# A nanobody against the antitoxin Phd

The target was the bacterial antitoxin Phd, or possibly one domain of it. The nanobody's site was a largely helical surface rich in basic and aromatic side chains, next to a loop bearing two lysines.

Target sequence: MDIRIDSLIPFDSLKTNIDHVFSVVEKNGKVVLLKDNKPVYIVLKYDENNLTDAGIGMSEKPNYTLHEAMRIVLSEAKNKTMHAAELADEIYKRRLYLKKDGSKAEYTQIRARCGHYPDMFEALPGNYIKLKED

Starting nanobody: QVQLQESGGGLVQAGGSLRLSCAASGSSLSILESGWYRQAPGKQRELVAAIDDDGETNYANSVKGRFTISRDNAANTVYLQMNSLKPEDTAVYYCNVIGADRDKDLYDYWGQGTQVTVSS

Here is the predicted structure of the unmutated complex.
Amino acid sequence: MDIRIDSLIPFDSLKTNIDHVFSVVEKNGKVVLLKDNKPVYIVLKYDENNLTDAGIGMSEKPNYTLHEAMRIVLSEAKNKTMHAAELADEIYKRRLYLKKDGSKAEYTQIRARCGHYPDMFEALPGNYIKLKED
Amino acid sequence: QVQLQESGGGLVQAGGSLRLSCAASGSSLSILESGWYRQAPGKQRELVAAIDDDGETNYANSVKGRFTISRDNAANTVYLQMNSLKPEDTAVYYCNVIGADRDKDLYDYWGQGTQVTVSS
């Protein structure tokens, strides 16, 4: 996380010294508001070129590889098992992975990836995919 | 049916290099994943390197930094450049191709294997 220490400001400063809060936003680009010593809100300087990055998420997680995206979704599934088409849909819906052209990784790619990650995934009958625990 | 033609194996001294090739031929196959496995005598077959149709790669930890997988999509050929070879790299190397036909059925093809022997 790329947050300067002087960008960590108590939430109550919005009531007691709002000009200071926004002077730090101008200087540092952002402020993290603390309530009970926990981050609760972030204030960002408007930047038209960063709206997609800043307006969607405070820290952009690294893009996942397809097998990492599969592991994330399968780890949340009942019995760590999901139909490959449903898995493809969830990865796409959550934007966990996109092909280079921005398109969805279709279930055929999902099934094919299992073949080159045999320690992570088991391909089951009926196009189901199970996450291996080891 | 898809046919896989492997080449490039052989005997090499430690520290040397080899380049393996695997050419896939066959109609109506969309290749999604290509890769190399290896199997030493008495051991299980293990993944060495894989590459998908977007060029994303996966390597076994034992070969990272020494081996490079690449593909020529127009020729349906996958390559494994093996540098800084060690005696423990001695194995039969198998090309593996996973593709889909136009009905989106998946097919998993294996080459016959090519011997790589690294002498000390």
């Amino acid at each position: 996380m790329d947050i300067r220490i002087d960008s960590l400001i108590p939430f109550d400063s919005l009531k007691t010294n709002i000009d200071h809060v926004f002077s730090v936003v101008e200087k540092n680009g952002k402020v993290v508001l603390l309530k009970d010593n926990k981050p609760v809100y972030i204030v960002l300087k408007y930047d038209e070129n960063n709206l997609t990055d800043a307006g969607i998420g405070m820290s952009e997680k690294p893009n996942y590889t397809l097998h990492e995206a599969m592991r994330i979704v399968l780890s949340e599934a009942k019995n760590k098992t999901m139909h490959a088409a449903e898995l493809a849909d969830e990865i796409y819906k959550r934007r966990l992975y996109l092909k280079k052209d921005g398109s969805k990784a279709e279930y055929t790619q999902i099934r094919a990836r299992c073949g080159h990650y045999p320690d992570m995934f088991e391909a089951l009958p009926g196009n189901y995919i199970k996450l291996k625990e080891d | 049916q898809v046919q896989l033609q492997e080449s490039g194996g052989g005997l090499v001294q430690a520290g040397g290099s080899l380049r393996l090739s695997c050419a896939a031929s066959g109609s109506s196959l969309s290749i999604l994943e290509s890769g190399w496995y290896r199997q030493a005598p008495g051991k299980q077959r293990e993944l060495v390197a894989a590459i998908d149709d977007d060029g994303e790669t996966n390597y076994a930890n034992s070969v990272k930094g020494r081996f490079t997988i690449s593909r020529d999509n127009a020729a349906n050929t996958v390559y494994l450049q093996m540098n800084s070879l060690k005696p423990e790299d001695t194995a039969v190397y198998y090309c593996n191709v996973i593709g889909a036909d136009r009905d989106k059925d998946l097919y998993d093809y294996w080459g016959q294997g090519t011997q790589v022997t690294v002498s000390s």

All structures and outcomes here were model predictions, and experiments might show something different. Numbering runs sequentially along each chain, not by an antibody scheme.

In the starting model, the nanobody's L32 and E33 from CDR1, with I98 and L106 from CDR3, lay against the target's helical stretch from Y107 to H116. CDR2 presented acidic side chains to target Y97, K99 and R113. A script chose the mutations, and each mutant was compared with its parent, the best design up to that point.

## Around the target's H116 and Y117

The first mutant was D53L/N96Y/I98V. In the parent, D53 formed a salt bridge with target K99, N96 hydrogen-bonded to target H116, and I98 rested on target A112, G115 and H116. Under these mutations, predicted binding was far worse, and no reliable pose emerged. Losing two polar contacts while putting a bulky ring near the histidine could explain it, though the effects could not be separated.

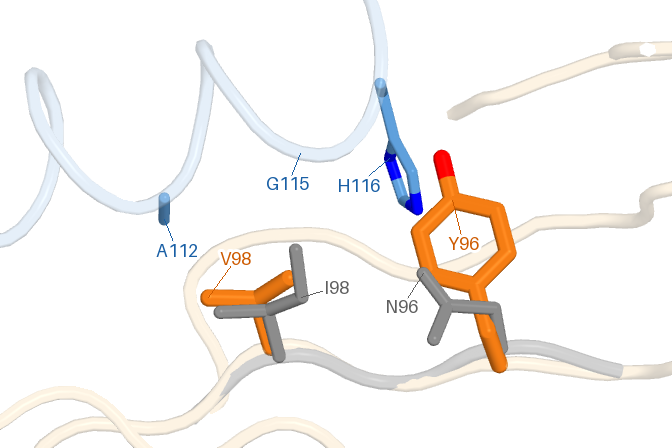
I98V and N96Y laid onto the parent's pose near target A112, G115 and H116, with old side chains gray, new ones orange and target residues blue. Each close-up shows one of several predicted models, with close polar atoms joined by dashes; the text counts only contacts that most of the models share.

N58K/A100G changed an asparagine lying against target Y117 and an alanine that grazed target T108. When the pair was introduced, the computed verdict was severe impairment. The nanobody could not be placed with confidence. A lysine may have been unwelcome on so basic a surface, or the glycine may have loosened CDR3.

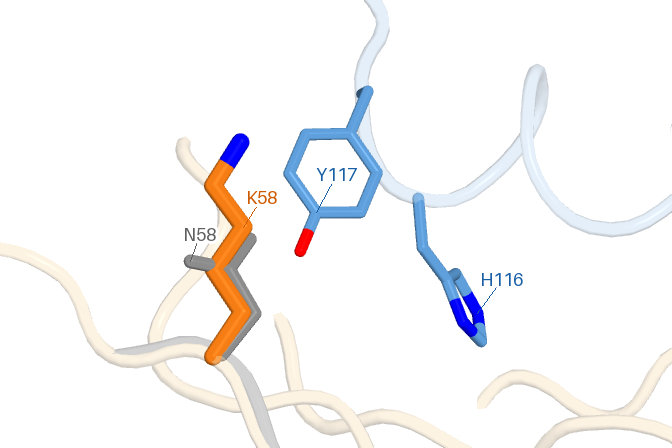
N58K laid onto the parent's pose, beside target H116 and Y117.

## The helix and the lysine loop

L32S/G35A/D54E/A100I reached all three CDRs. L32 had covered target T108, Q109 and A112, D54 had engaged target K99 and K100, and G35 and A100 had only brushed the helix. With these changes made, binding was predicted to be compromised, and the pose was uncertain. Serine offered less hydrophobic surface than leucine, and the longer glutamate may have fitted the lysine loop poorly despite keeping the charge.

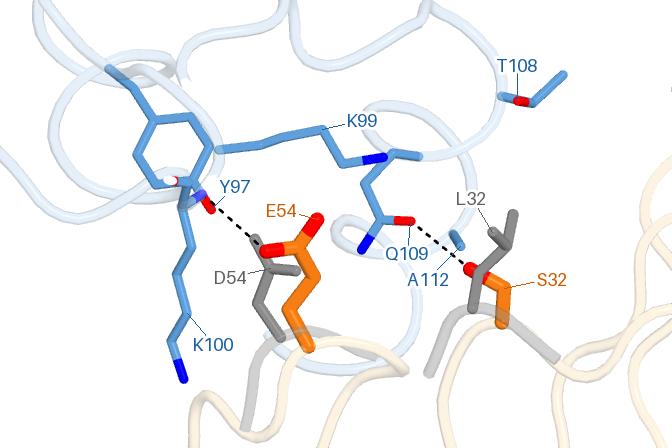
D54E and L32S with target K99, K100, T108, Q109 and A112.

L32A/E56R/N96D/L106R altered the same leucine, the hydrogen-bond partners of target Y97 and H116, and L106, which leaned on target T108 and R111. Applied to the parent, it yielded a far looser binder in the prediction, with no dependable pose. Two hydrophobic side chains were gone, and two new arginines plausibly met repulsion from the target's positive charges.

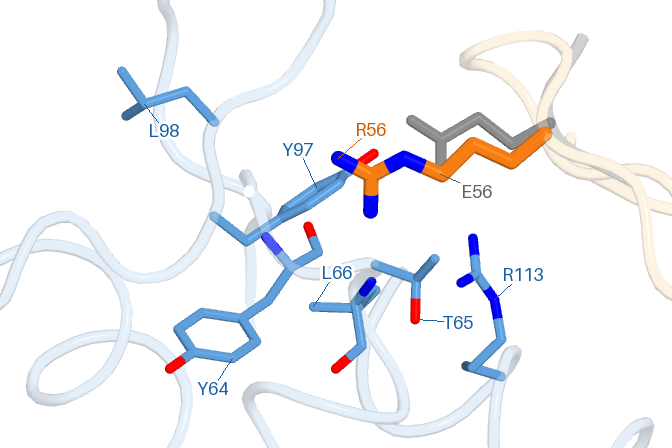
E56R laid onto the parent's pose, near target T65, Y97 and R113.

## CDR3 and CDR1 along the helix

I98F/D108T enlarged the side chain over target A112, G115 and H116 and replaced a nanobody aspartate that had no lasting contact. Predicted binding stayed about where it was, so the starting design remained the parent. F98 covered the same three residues, suggesting room for a ring. Elsewhere, gains such as a salt bridge from nanobody K104 to target E106 may have offset losses such as the L32 backbone hydrogen bond to target Q109.

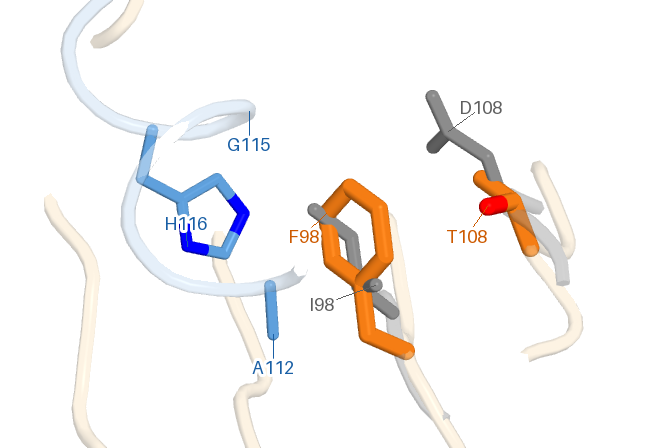
I98F and D108T, with target A112, G115 and H116.

L32F/S34A/G35F changed the CDR1 leucine on the helix and two small residues that scarcely reached target H116. Under these mutations, modelled binding was much worse. There was no trustworthy pose to inspect, but two new rings, one replacing a glycine, could have crowded the interface or distorted the nanobody itself.

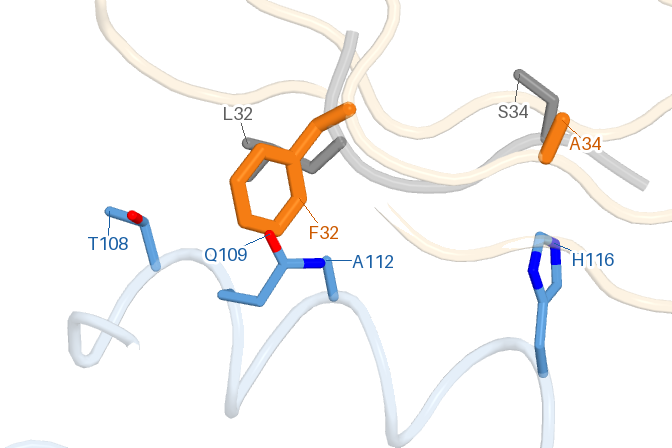
L32F and S34A laid onto the parent's pose, against target T108, Q109, A112 and H116.

D54L/A100G/L106M replaced the aspartate at the target's lysine loop, the alanine near target T108, and the leucine on target T108 and R111. The computed verdict was a large impairment, and the complex had no well-defined arrangement. Leucine could not have kept the salt bridge to target K99, although a more flexible CDR3 might also have contributed.

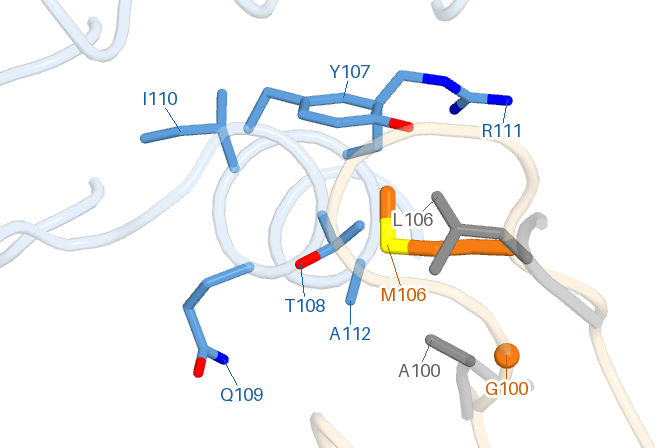
L106M and A100G laid onto the parent's pose, along target Y107 to A112.

I98F/A100V revisited the isoleucine over target A112, G115 and H116 while enlarging the alanine at the edge of target T108. With both made, binding was predicted to improve, and this mutant became the parent. F98 kept the isoleucine's partners, and V100 now sat against target T108. Since I98F had brought no gain alongside D108T, the valine's added packing was the likelier cause, though A100V was never tried alone.

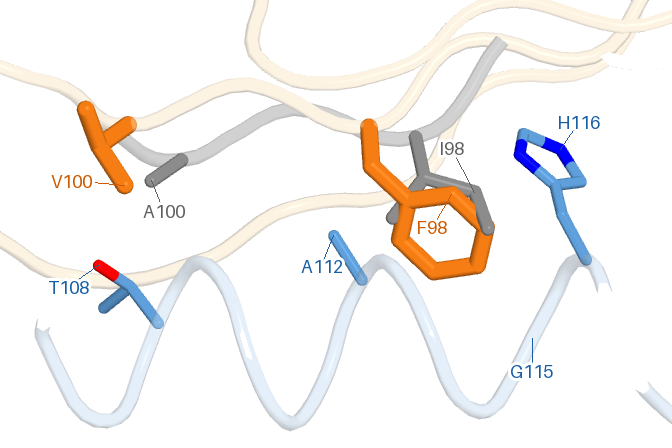
I98F and A100V with target T108, A112, G115 and H116.

## The CDR2 face and its neighbours

Next came E33Q/D54L/T57R/F98S. E33 had formed a salt bridge with target R113 and hydrogen bonds with target Q109 and H116. D54 had held the lysine loop, T57 had skimmed target Y117, and F98 had covered the helix. Applied together, the mutations yielded a far weaker predicted binder with no credible pose. Removing two acids and adding an arginine probably eroded the charge complementarity, while serine gave up the ring's bulk.

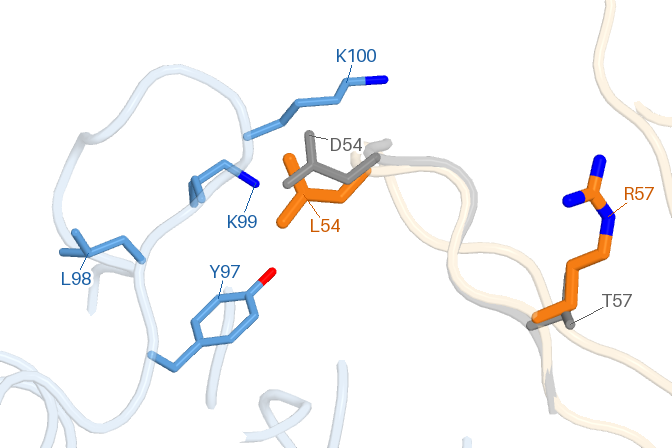
D54L and T57R laid onto the parent's pose, with target Y97 to K100.

In A50L/E56N/N58D/K104G, three mutations fell in CDR2. In the parent, A50 touched target H116, E56 contacted target T65 and H67 and paired with R113, and N58 met target Y117 and the H116 backbone. K104 only grazed target Y107 and T108. Predicted binding went up, and all four mutations were carried forward.

L50 now spread across target R113, H116 and Y117. N56 hydrogen-bonded to target Y97, and D58 to target H67 and Y117. The framework contacts shifted too, with Y37 bonding to target H116 instead of the G115 backbone and L47 moving onto target Y117. Fuller packing, new hydrogen bonds and one fewer lysine could each have helped.

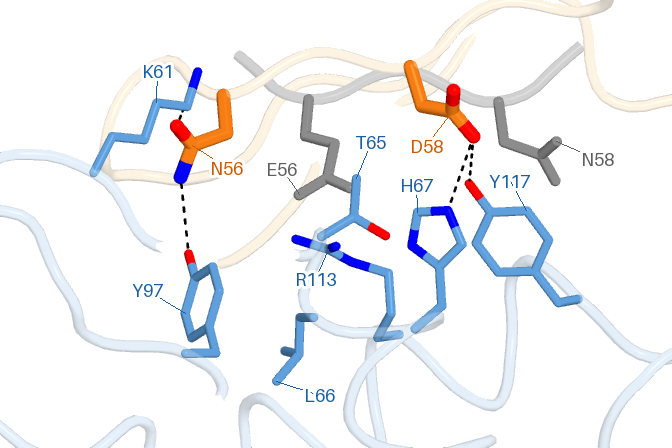
E56N and N58D among target T65, H67, Y97, R113 and Y117.

G35P/L50P replaced a glycine with no steady contact and the leucine lying across target R113, H116 and Y117. Under the two prolines, computed binding was far worse, and no convincing pose was found. Both positions normally lie in a nanobody's β-strands, so proline probably disturbed the backbone as well as removing the leucine's packing.

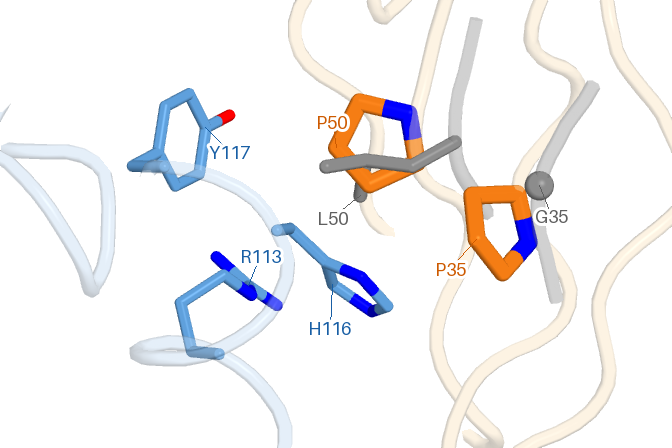
L50P and G35P with target R113, H116 and Y117.

L32R/E33D/D54R/D58F changed four contact residues: L32 on target T108 and Q109, E33 at target R113 and its neighbours, D54 at the lysine loop, and D58 at target H67 and Y117. Once they were introduced, the predicted verdict was heavy impairment, with the pose left unresolved. The marked shift toward positive charge likely opposed the basic site, and an aspartate at 33 may have been too short to reach the glutamate's partners.

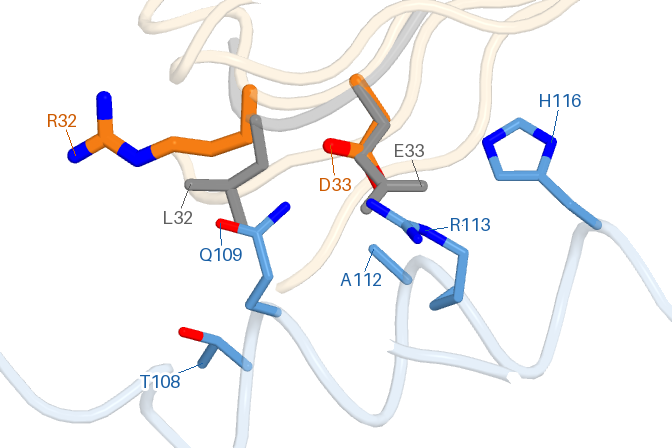
E33D and L32R laid onto the parent's pose, near target T108, Q109, R113 and H116.

## CDR3 beside the target's R111

L32I/R102S/L106D changed the leucine on target T108 and Q109, an arginine with no regular partner, and the leucine on target R111 and A112. With these made, binding was expected to be badly compromised. No pose was secure enough to show new contacts. An aspartate near an arginine might look attractive, but position 106 may have needed a nonpolar side chain, and the differently branched isoleucine at 32 could also have cost something.

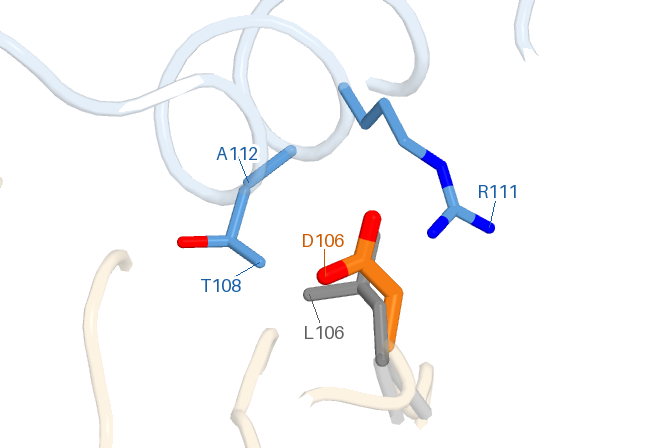
L106D laid onto the parent's pose, beside target T108, R111 and A112.

G104S/L106V replaced a glycine lightly touching target Y107 and T108 and shortened the leucine on target R111 and A112. Applied to the parent, the pair yielded a looser predicted binder. S104 made a backbone hydrogen bond to target Y107, V106 lay on target T108 and R111, and nanobody L32 picked up target A112. These contacts did not readily explain the decline.

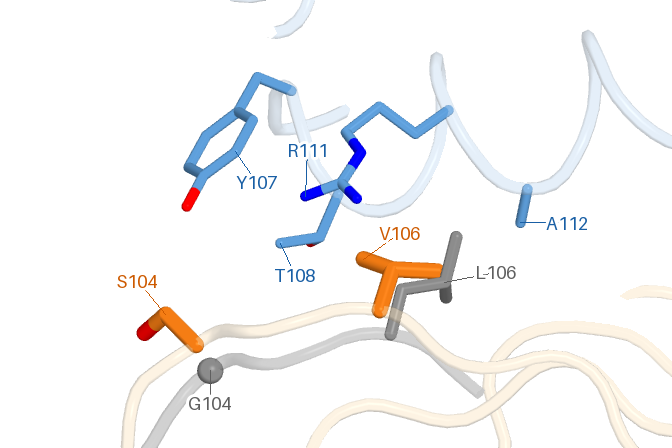
L106V and G104S with target Y107, T108, R111 and A112.

S34T/F98I/D105N restored isoleucine where the ring had covered target A112, G115 and H116, and changed two residues without stable contacts. Modelled binding went up, making this mutant the parent. I98 touched target A112 and H116, while T34 and N105 still made no steady contact. Nanobody L32 regained target A112 and G104 formed a backbone hydrogen bond to target R111, but D53 and D54 lost their salt bridges to target K99. The loops may have settled better on the helix, though no single mutation could be credited.

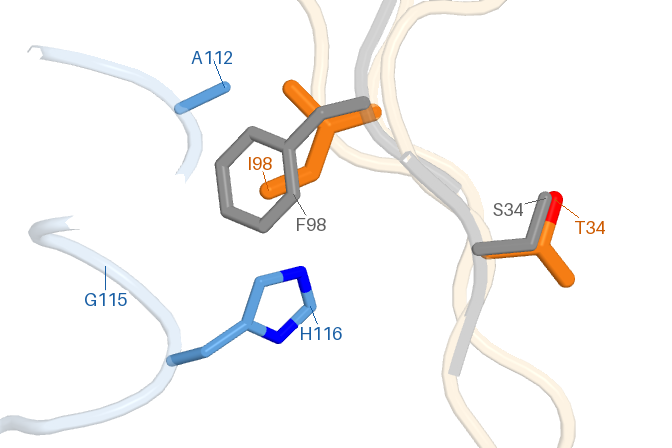
F98I and S34T with target A112, G115 and H116.

D53H/L106W changed an aspartate now only brushing target Q109 and the leucine on target R111 and A112. Under this pair, predicted binding was far worse, and the parent was kept. Without a reliable pose the cause was uncertain, but tryptophan may have been too large for its place, and the histidine removed another negative charge.

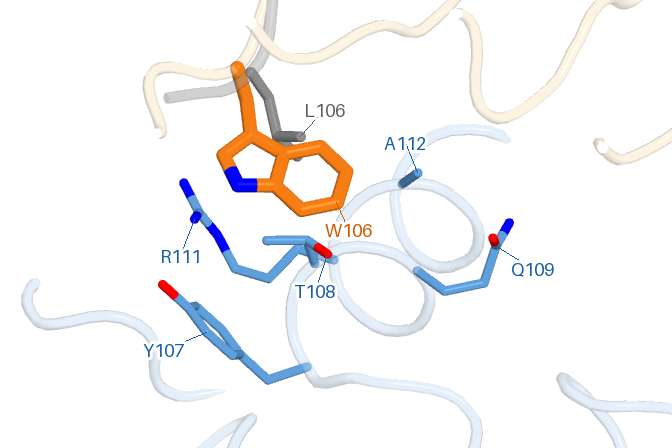
L106W laid onto the parent's pose, near target Y107, T108, R111 and A112.

## The interface as a whole

The best design carried S34T/A50L/E56N/N58D/A100V/K104G/D105N relative to the start, with position 98 back at isoleucine. It was predicted to bind far better than the starting nanobody, although confidence in its modelled interface was only moderate.

Final nanobody: QVQLQESGGGLVQAGGSLRLSCAASGSSLSILETGWYRQAPGKQRELVALIDDDGNTDYANSVKGRFTISRDNAANTVYLQMNSLKPEDTAVYYCNVIGVDRDGNLYDYWGQGTQVTVSS

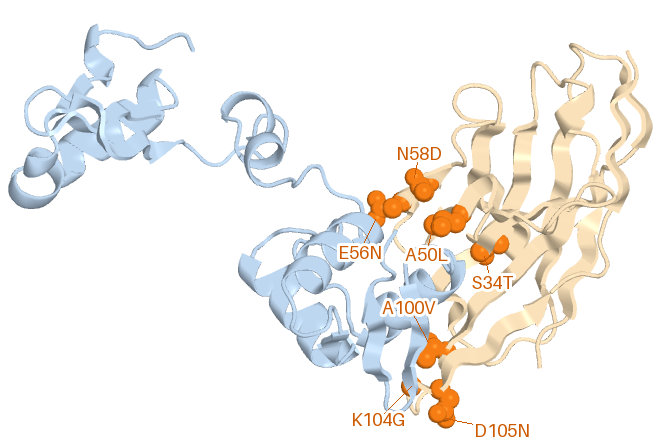
The whole final complex, with the target pale blue, the nanobody pale orange and side chains that differ from the start as orange spheres.

The predictions favored medium-sized aliphatic side chains along the target's helix: nanobody L32 on target T108 and A112, I98 on A112 and H116, V100 on T108, and L106 on R111 and A112. Nanobody L50 extended that packing across target R113, H116 and Y117, with framework L47 and Y37 alongside. Position 98 also accepted phenylalanine, whereas every mutant that replaced L32 or L106 fared worse, always in company with other changes.

Around this patch, the predictions favored acidic and neutral polar groups: nanobody E33 and D52 at target R113, D54 at the lysine loop, N56 at target Y97, and D58 at target H67 and Y117. Not every salt bridge was needed, since those to target K99 disappeared in a design that improved.

The changes to avoid were less certain, because none was tested alone. Mutants were consistently predicted to bind worse when they added lysine or arginine at the interface, put aromatic or charged residues at nanobody positions 32 or 106, replaced G35, or placed proline at 50 or glycine at 100. Overall, the models favored a binder with snug aliphatic packing on the helix and an acidic, hydrogen-bonding rim.